# ParE-like toxin: Fv binder changes and what they teach

The target is a ParE-like toxin from Hyphomicrobiales, the toxin half of a type II ParDE toxin-antitoxin system. The sequence may be one domain of a longer protein.

Target sequence: MEIVYLPSAVADLQWMRLYYSRVFPQGARRARQHLLATERLLADNPYAGEATGIADVREFPIRRTPFSIIYRVRSRRLEILRVWDQRGDPHKLGF

The site combines several kinds of surface. A helix offers Leu41, with Asn45 and Ala48 just after it. The loop from Glu50 to Gly53 carries an acidic side chain and exposed backbone. The strand around Glu59, Phe60 and Pro61 adds greasy surface beside another acid. Arg63 and Arg64 are basic, and Gln86 to Phe95 forms a mixed patch with Asp89, Pro90 and His91.

The binder is an antibody Fv. Its residues carry the prefix H: (heavy) or L: (light); target residues have no prefix. Numbering is sequential along each chain, not a standard antibody scheme.

Starting design: VH: EVQLVESGGGLVQPGGSLRLSCAASGFFFNYYDMSWVRQAPGKGPEWVANIKADGDETHYVDSVKGRFTISRDNAKNSLYLQMNSLRAEDTAVYYCARITRLFKIFGYWGQGTLVTVSS VL: DIQMTQSPSSLSASVGDRVTVTCRASEFISYYLNWYQQKPGKAPKVLIYAASRLYSGVPSRFSGSGSGTDFTLTISSLQPEDFATYYCQQAKSLPYTFGQGTKLEIK

Here is the predicted structure of the unmutated complex.
């Protein structure tokens, strides 16, 4: 299944990379590796994430990070809506 | 299908020990934080302990600190609760539960295993 | 610790009734509140999260409202399978705490 990052998720990724470079620079490479592994896992297992009750929107954690992938399943693609820092206010996810 | 199956409950005297196990299947266990939640007869659920997906961080309710230890073996898809110095007030059904990171939802629970602490 | 107080402790209702159950937190928890249903001999099942959002697979007759300290679960038209005990749970901070429950019985 094709992985597509929506504009909101691209902005979240930029923030995540800045966060790691300032707070945890030694972990930045591993965080990227875990993100890529999570993308591959979700591409092969689109329903692995926890259902949220919002139509087709799911949450799946990224290992060894405070971040989760917020995504939805479409017929031929998995759309990543957000890369969410769980320490932030969930209301700001825009759902 | 997500499944959580608890085992190891039973009757034990005050001051005794038990080890609970939870076998997980149907999901990527090493990606999820896990919890033990207990429910005494006629009472509401009580969160007991959490362990992070990687096993590197644990939290306990104050009433069990120093007596209970949560652990996990990600290679065996298993969650554990070592319970020492058991008291009558620890009598409950103990549930293994998966907790979400975003809204702290206990979304999946096992069937529970009964622990009875009685002389 | 954040204490969660539910009311009423129990209520009786008939199929087709509209019922409401309340939950009060001892301190501000914003919308970090989840609702669960539990039937005898079974583990709880989540109904509502983030105070008002319907969990996947839950019938639309269930709804939640409130924020801050006061929260309400509503069943708009009671069905036979809805006779159960209902719990709220705060999701703001450790230790995550549950209410004492509201038992909903057939009249």

At the start, H:Phe28, H:Tyr31 and H:Tyr32 cover the Leu41 and Phe60 region, H:Arg98 pairs with Glu50, and H:Arg101 reaches the strand backbone. The light chain covers Asp89, His91, Thr52 and Phe95.

All structures and all shifts in binding on this page are computed, not measured. Each mutant is compared with the incumbent, the best design so far.

## 1. H:Y31F, H:R98Y and H:F103L

The H:Y31F, H:R98Y and H:F103L mutation is predicted to compromise affinity for the target. In the incumbent, H:Tyr31 lies against Leu41, Phe60, Pro61 and Arg63, H:Arg98 forms a salt bridge with Glu50, and H:Phe103 covers Pro90. The model can't place the three new side chains reliably. Tyrosine can't replace arginine's positive charge beside Glu50, which may contribute, but the three effects can't be separated. The incumbent stays.

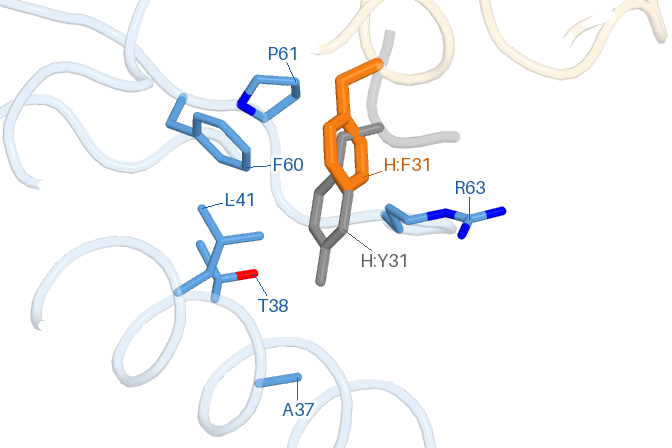
Close-up of H:Y31F with the old side chain in gray, the new one in orange and target residues including Leu41, Phe60 and Arg63 in blue. Here and below, any dashes link polar atoms that lie close in one sampled model; the description keeps to bonds found in a majority of the models.

## 2. H:K104N, L:Y32R and L:Y55R

Now, when it comes to H:K104N, L:Y32R and L:Y55R together, binding to the target is predicted to get far better. L:Tyr55 hydrogen-bonds to Glu50; L:Arg55 forms a salt bridge with it. The added positive charge beside an acid probably helps. L:Tyr32 gives up a hydrogen bond to Asp89 and its packing on Pro90, and L:Arg32 touches that patch only lightly. H:104 has no firm contact before or after. All three changes carry forward in the new incumbent, though their shares of the gain are unknown.

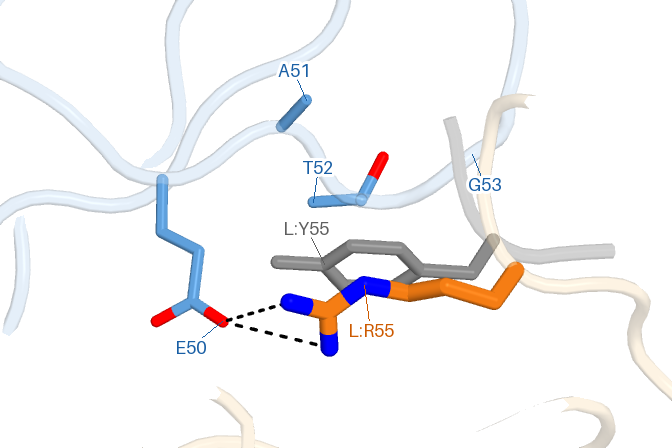
Close-up of L:Y55R with Glu50, Ala51, Thr52 and Gly53.

## 3. H:N104K, L:Y31R and L:R55F

The combination of H:N104K, L:Y31R and L:R55F is expected to weaken binding greatly. L:Phe55 makes only slight contact with Glu50, where L:Arg55 has a salt bridge. L:Tyr31 hydrogen-bonds to Asp89 and packs on Asp89 and His91; L:Arg31 shifts its hydrogen bond to His91, while L:Arg32 gains a salt bridge with Asp89. H:Lys104 finds no steady partner. Losing the charge pair at Glu50 is a plausible part of the cost, but three changes arrive together. The incumbent remains.

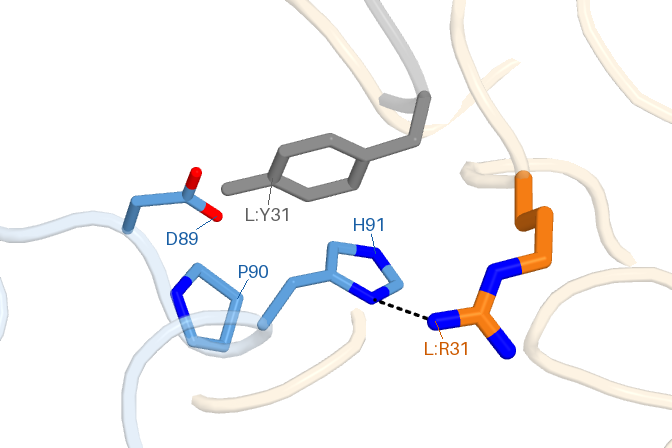
Close-up of L:Y31R with Asp89, Pro90 and His91.

## 4. H:F28S and H:R98P

The H:F28S and H:R98P variant's grip on the target is predicted to be far looser than before. H:Phe28 sits in CDR-H1 against Leu41, Asn45, Ala48 and Phe60, and H:Arg98 pairs with Glu50. Neither replacement has a reliable modelled position. Serine is small and polar for a greasy pocket, and proline has no charge to offer Glu50, so both changes may hurt. The pair doesn't show which matters more, and neither is kept.

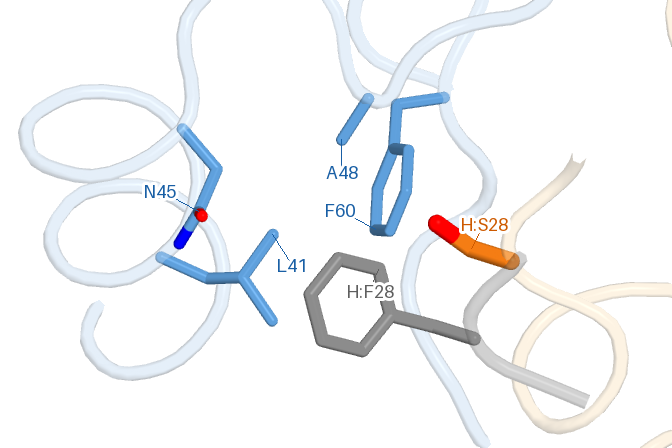
Close-up of H:F28S with Leu41, Asn45, Ala48 and Phe60.

## 5. H:T100A

One would expect the H:T100A variant, compared with the incumbent, to bind the target more weakly. H:Thr100, in CDR-H3, both packs on Glu50 and hydrogen-bonds to it. H:Ala100 keeps the packing but has no side-chain hydroxyl for the hydrogen bond, the likeliest reason for the loss. Nearby, H:Tyr31 loses contact with Pro61 and H:Tyr108 loses contact with Glu50, while L:Arg53 gains packing on Phe95. As a single change, this is a clean test of the position. Threonine stays.

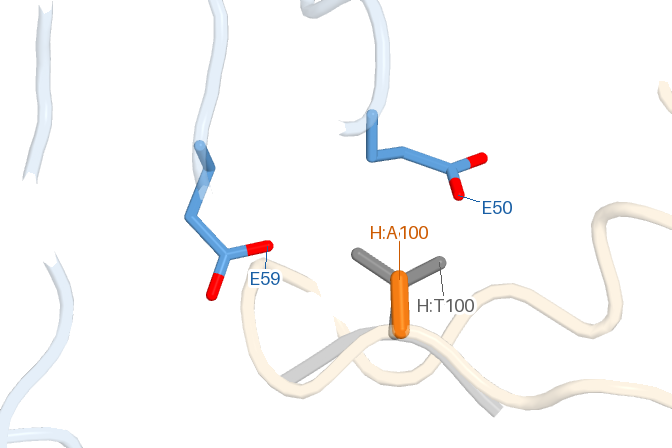
Close-up of H:T100A with Glu50 and Glu59.

## 6. H:Y32Q and H:T100D

Checked H:Y32Q with H:T100D in silico; the pair looks like a large binder downgrade. H:Tyr32 hydrogen-bonds to the backbone of Ala48 and packs on Phe60 and Pro61. H:Gln32 loses that hydrogen bond and keeps only faint contact with the other two. H:Asp100 gives up threonine's contacts with Glu50 and lies near Glu59, where two negative charges should repel. The blame can't be divided between the two changes, and the incumbent holds.

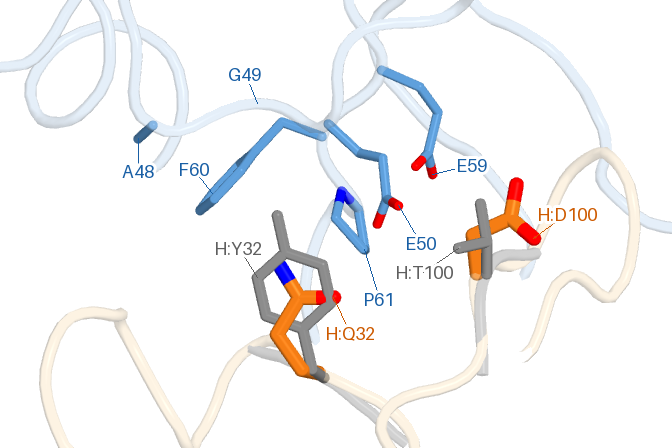
Close-up of H:Y32Q and H:T100D with Ala48, Glu50, Glu59, Phe60 and Pro61.

## 7. H:R98E and H:L102I

The H:R98E and H:L102I mutation is predicted to compromise affinity for the target severely. H:Arg98 pairs with Glu50, whereas H:Glu98 puts a like charge beside it. That reversal is the most plausible cause, though the partner change is not ruled out. H:Ile102 still packs on Glu59 and Trp84, and adds Ile70 and Pro90. H:Thr100 also loses its packing on Glu50. The previous design continues unchanged.

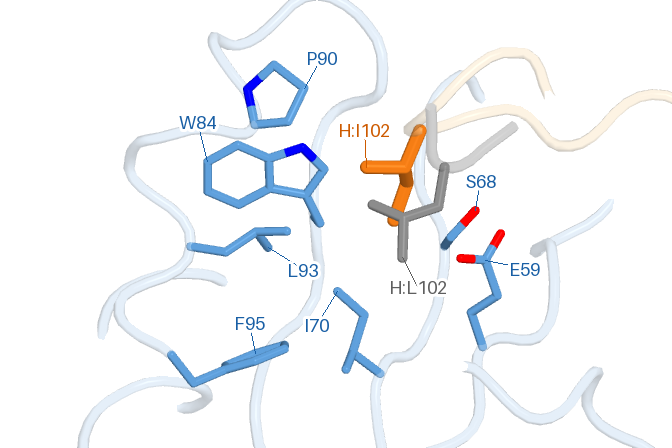
Close-up of H:L102I with target residues including Glu59, Ile70, Trp84 and Pro90.

## 8. L:S30N and L:Y49R

Now, when it comes to L:S30N with L:Y49R, binding to the target is predicted to get better. L:Tyr49, a framework residue, packs on Thr52 and hydrogen-bonds to its backbone, and L:Arg49 does the same. L:30 has no steady contact as either serine or asparagine. The listed contacts therefore don't explain the gain, nor do they show which change brings it. Both carry forward in the new incumbent.

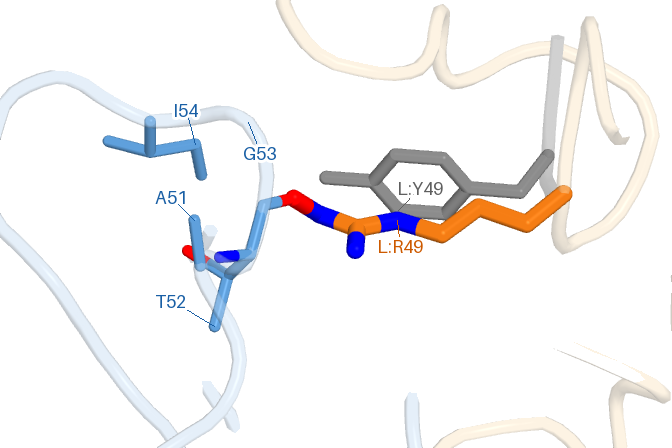
Close-up of L:Y49R with Ala51, Thr52, Gly53 and Ile54.

## 9. H:R101F

H:R101F is expected to weaken binding greatly. H:Arg101 packs on Pro61 and Gln86, and its side chain hydrogen-bonds to Gln86 and to the backbone of Ile62, Thr65 and Phe67. H:Phe101 retains the packing but none of the hydrogen bonds. Phenylalanine has bulk but no polar group in its side chain, which probably accounts for the result. L:Arg32 gains a hydrogen bond to the backbone of Arg87, evidently too little to compensate. Arginine is retained.

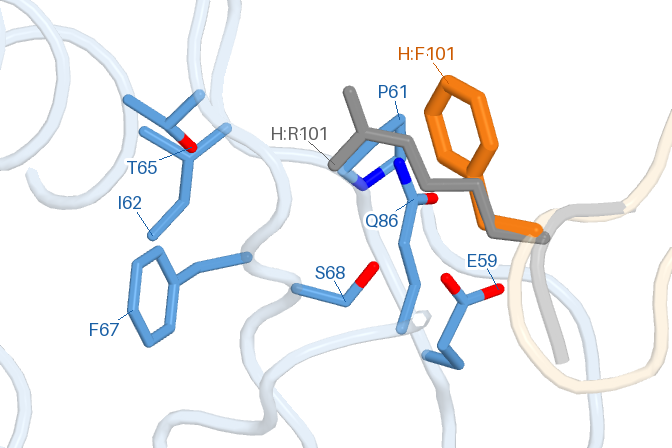
Close-up of H:R101F with target residues including Pro61, Ile62, Thr65, Phe67 and Gln86.

## 10. L:Y31S

The L:Y31S variant's grip on the target is predicted to be about as firm as before. In the current incumbent, L:Tyr31 packs on His91 without the hydrogen bond to Asp89 seen earlier. L:Ser31 is much smaller and only grazes His91. The near-tie suggests that this aromatic contact contributes little here. The incumbent keeps tyrosine.

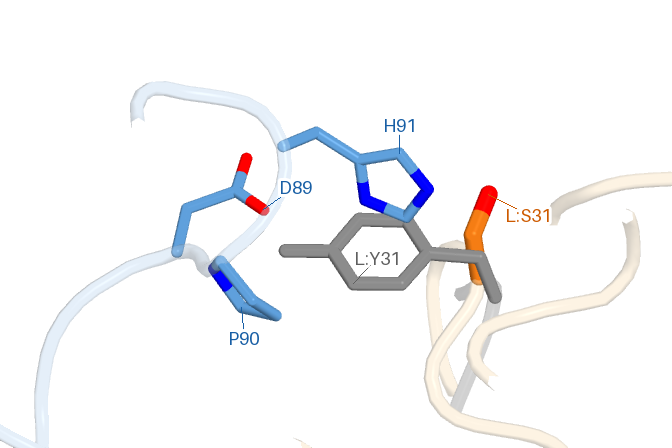
Close-up of L:Y31S with Asp89, Pro90 and His91.

## 11. H:F103G

One would expect the H:F103G variant, compared with the incumbent, to bind the target more tightly. H:Phe103 packs on Pro90 from CDR-H3. H:Gly103 has no side chain and makes no steady contact, and L:Arg49 also loses its packing on Thr52. On contacts alone this should not help, so the gain remains unexplained. It does belong to this change, which is made alone. Glycine carries forward in the new incumbent.

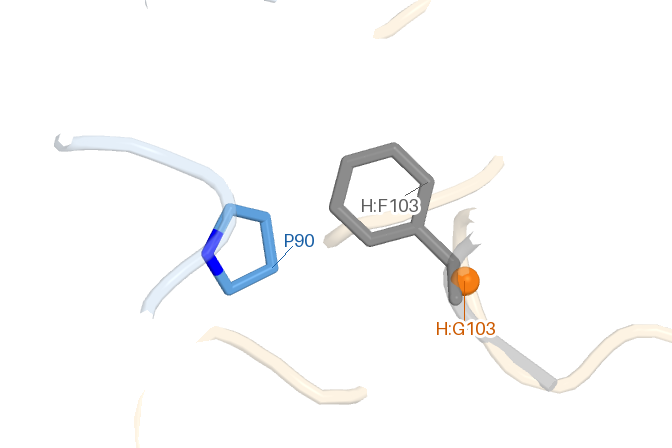
Close-up of H:F103G with Pro90.

## 12. H:R101L and H:Y108I

Checked H:R101L with H:Y108I in silico; the pair looks like a binder downgrade. H:Arg101 hydrogen-bonds to Gln86 and to the backbone of Thr65 and Phe67, and packs on Pro61 and Gln86. H:Leu101 keeps only the packing on Gln86. H:Tyr108 packs on Glu50, but H:Ile108 finds no steady contact. H:Leu102 trades Thr52 for Glu59 and Ile70. Leucine can't form arginine's side-chain hydrogen bonds, a likely part of the loss, though H:Y108I may add to it. Neither change is adopted.

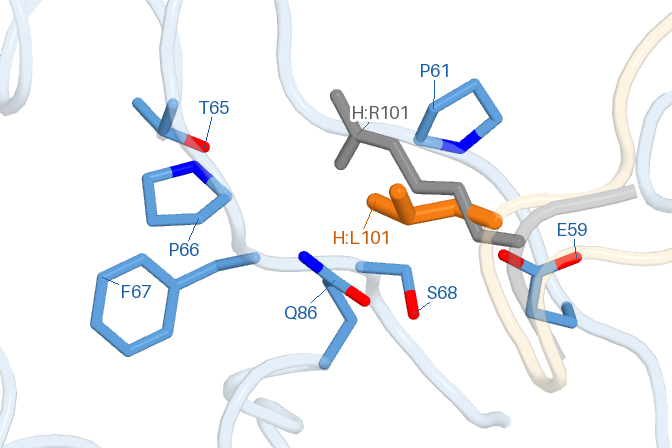
Close-up of H:R101L with target residues including Pro61, Thr65, Phe67 and Gln86.

## 13. L:Y31F

The L:Y31F mutation is predicted to spare affinity for the target, with little change either way. L:Tyr31 and L:Phe31 both pack on His91. They differ by one hydroxyl, and since the tyrosine makes no listed hydrogen bond here, removing it plausibly costs nothing. Tyrosine remains in the incumbent.

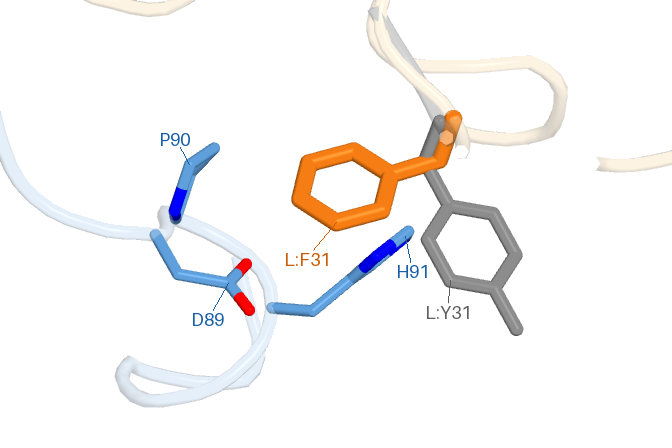
Close-up of L:Y31F with Asp89, Pro90 and His91.

## 14. H:Y32W

Now, when it comes to H:Y32W, binding to the target is predicted to stay about where it was. H:Tyr32 packs on Phe60 and Pro61, and H:Trp32 packs on the same two residues. Both side chains are large and aromatic, so either probably suits this greasy surface. The incumbent keeps tyrosine.

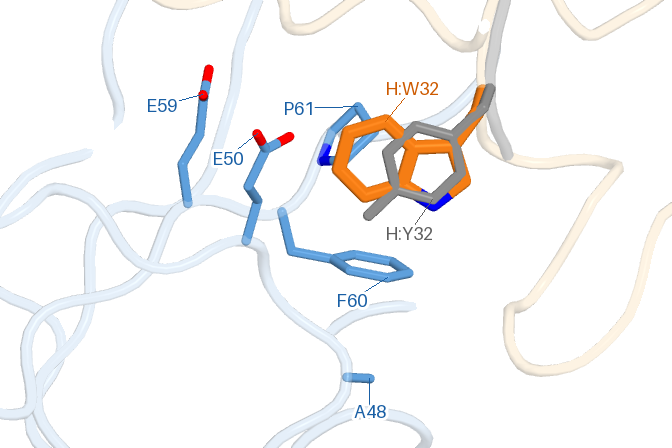
Close-up of H:Y32W with Ala48, Glu50, Glu59, Phe60 and Pro61.

## 15. H:R101Y and L:Y31R

The pair H:R101Y and L:Y31R is expected to weaken binding. H:Tyr101 still packs on Pro61 and Gln86, but the hydrogen bonds to Gln86 and to the backbone of Thr65 and Phe67 disappear. L:Arg31 packs on His91 just as tyrosine does. H:Tyr108 gains a hydrogen bond to Glu50 while H:Thr100 loses its own. The missing arginine hydrogen bonds are the likelier cause, although L:Y31R is not tested alone. Both changes are dropped.

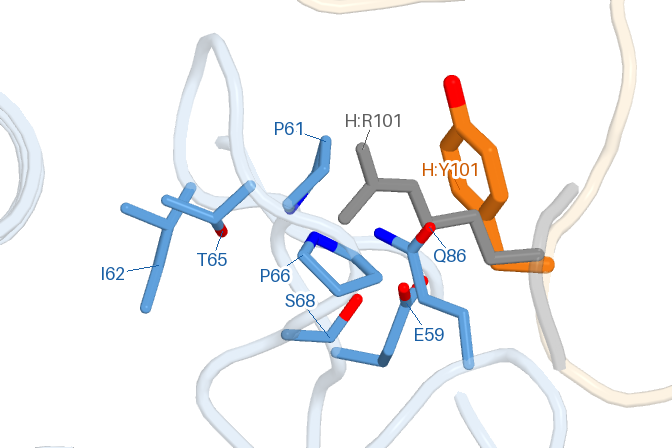
Close-up of H:R101Y with target residues including Pro61, Thr65, Ser68 and Gln86.

## 16. H:Y32A, H:I105V and L:R32P

The H:Y32A, H:I105V and L:R32P variant's grip on the target is predicted to be looser than before. H:Tyr32 packs on Phe60 and Pro61, L:Arg32 packs on Pro90, and H:Ile105 brushes Glu50; their replacements make no steady contact. Elsewhere, H:Arg98 loses its salt bridge with Glu50 and H:Thr100 its hydrogen bond there. Alanine is too small to cover what tyrosine covers, which may contribute, but the three changes can't be ranked. The incumbent stands.

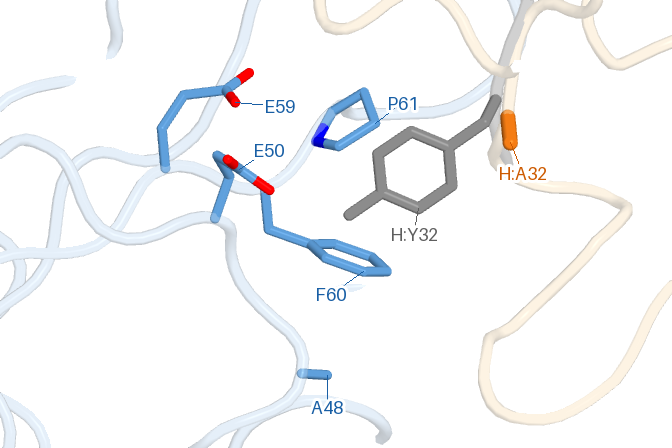
Close-up of H:Y32A with Ala48, Glu50, Glu59, Phe60 and Pro61.

## Final design

The overall best is the mutant from section 11. It carries H:F103G, H:K104N, L:S30N, L:Y32R, L:Y49R and L:Y55R, and is predicted to bind far better than the starting design.

Final design: VH: EVQLVESGGGLVQPGGSLRLSCAASGFFFNYYDMSWVRQAPGKGPEWVANIKADGDETHYVDSVKGRFTISRDNAKNSLYLQMNSLRAEDTAVYYCARITRLGNIFGYWGQGTLVTVSS VL: DIQMTQSPSSLSASVGDRVTVTCRASEFINYRLNWYQQKPGKAPKVLIRAASRLRSGVPSRFSGSGSGTDFTLTISSLQPEDFATYYCQQAKSLPYTFGQGTKLEIK

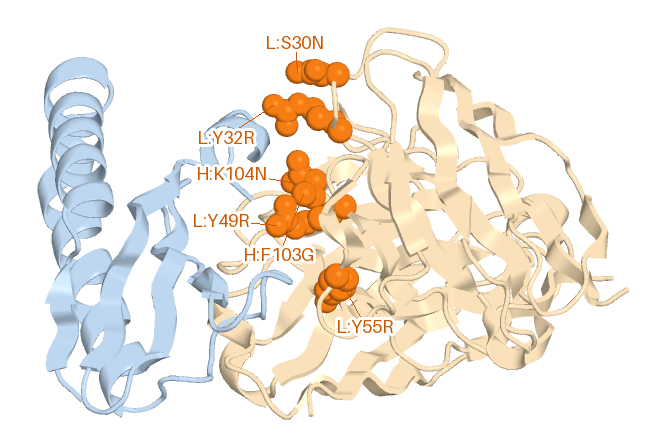
The whole final complex, with the target in pale blue, the binder in pale orange and the side chains that differ from the start as orange spheres.

## What this target wants from a binder

The predictions most clearly favor arginine at H:101. Phenylalanine alone is far worse, and leucine and tyrosine also lose in pairs. All three lack arginine's hydrogen bonds to Gln86 and the nearby backbone, so packing alone seems insufficient.

Glu50 favors positive or hydrogen-bonding partners. Threonine at H:100 beats alanine in a direct test. Arginine at H:98 and L:55 fits the same picture, but their replacements are tried only in combinations. Acidic side chains near Glu50 or Glu59 are best avoided, since both mutants that add one fall far behind.

Around Phe60 and Pro61, a large aromatic at H:32 is favored, with tyrosine and tryptophan about equal. Glutamine and alanine appear only in losing combinations. An aromatic at H:28 also suits the greasy surface near Leu41, with less certainty.

The His91 and Pro90 edge is more forgiving. L:31 accepts tyrosine, phenylalanine or serine about equally, and glycine at H:103 is favored over phenylalanine despite making less contact. Arginine at L:32 and L:49 arrives in winning combinations, so its own worth at each position remains open.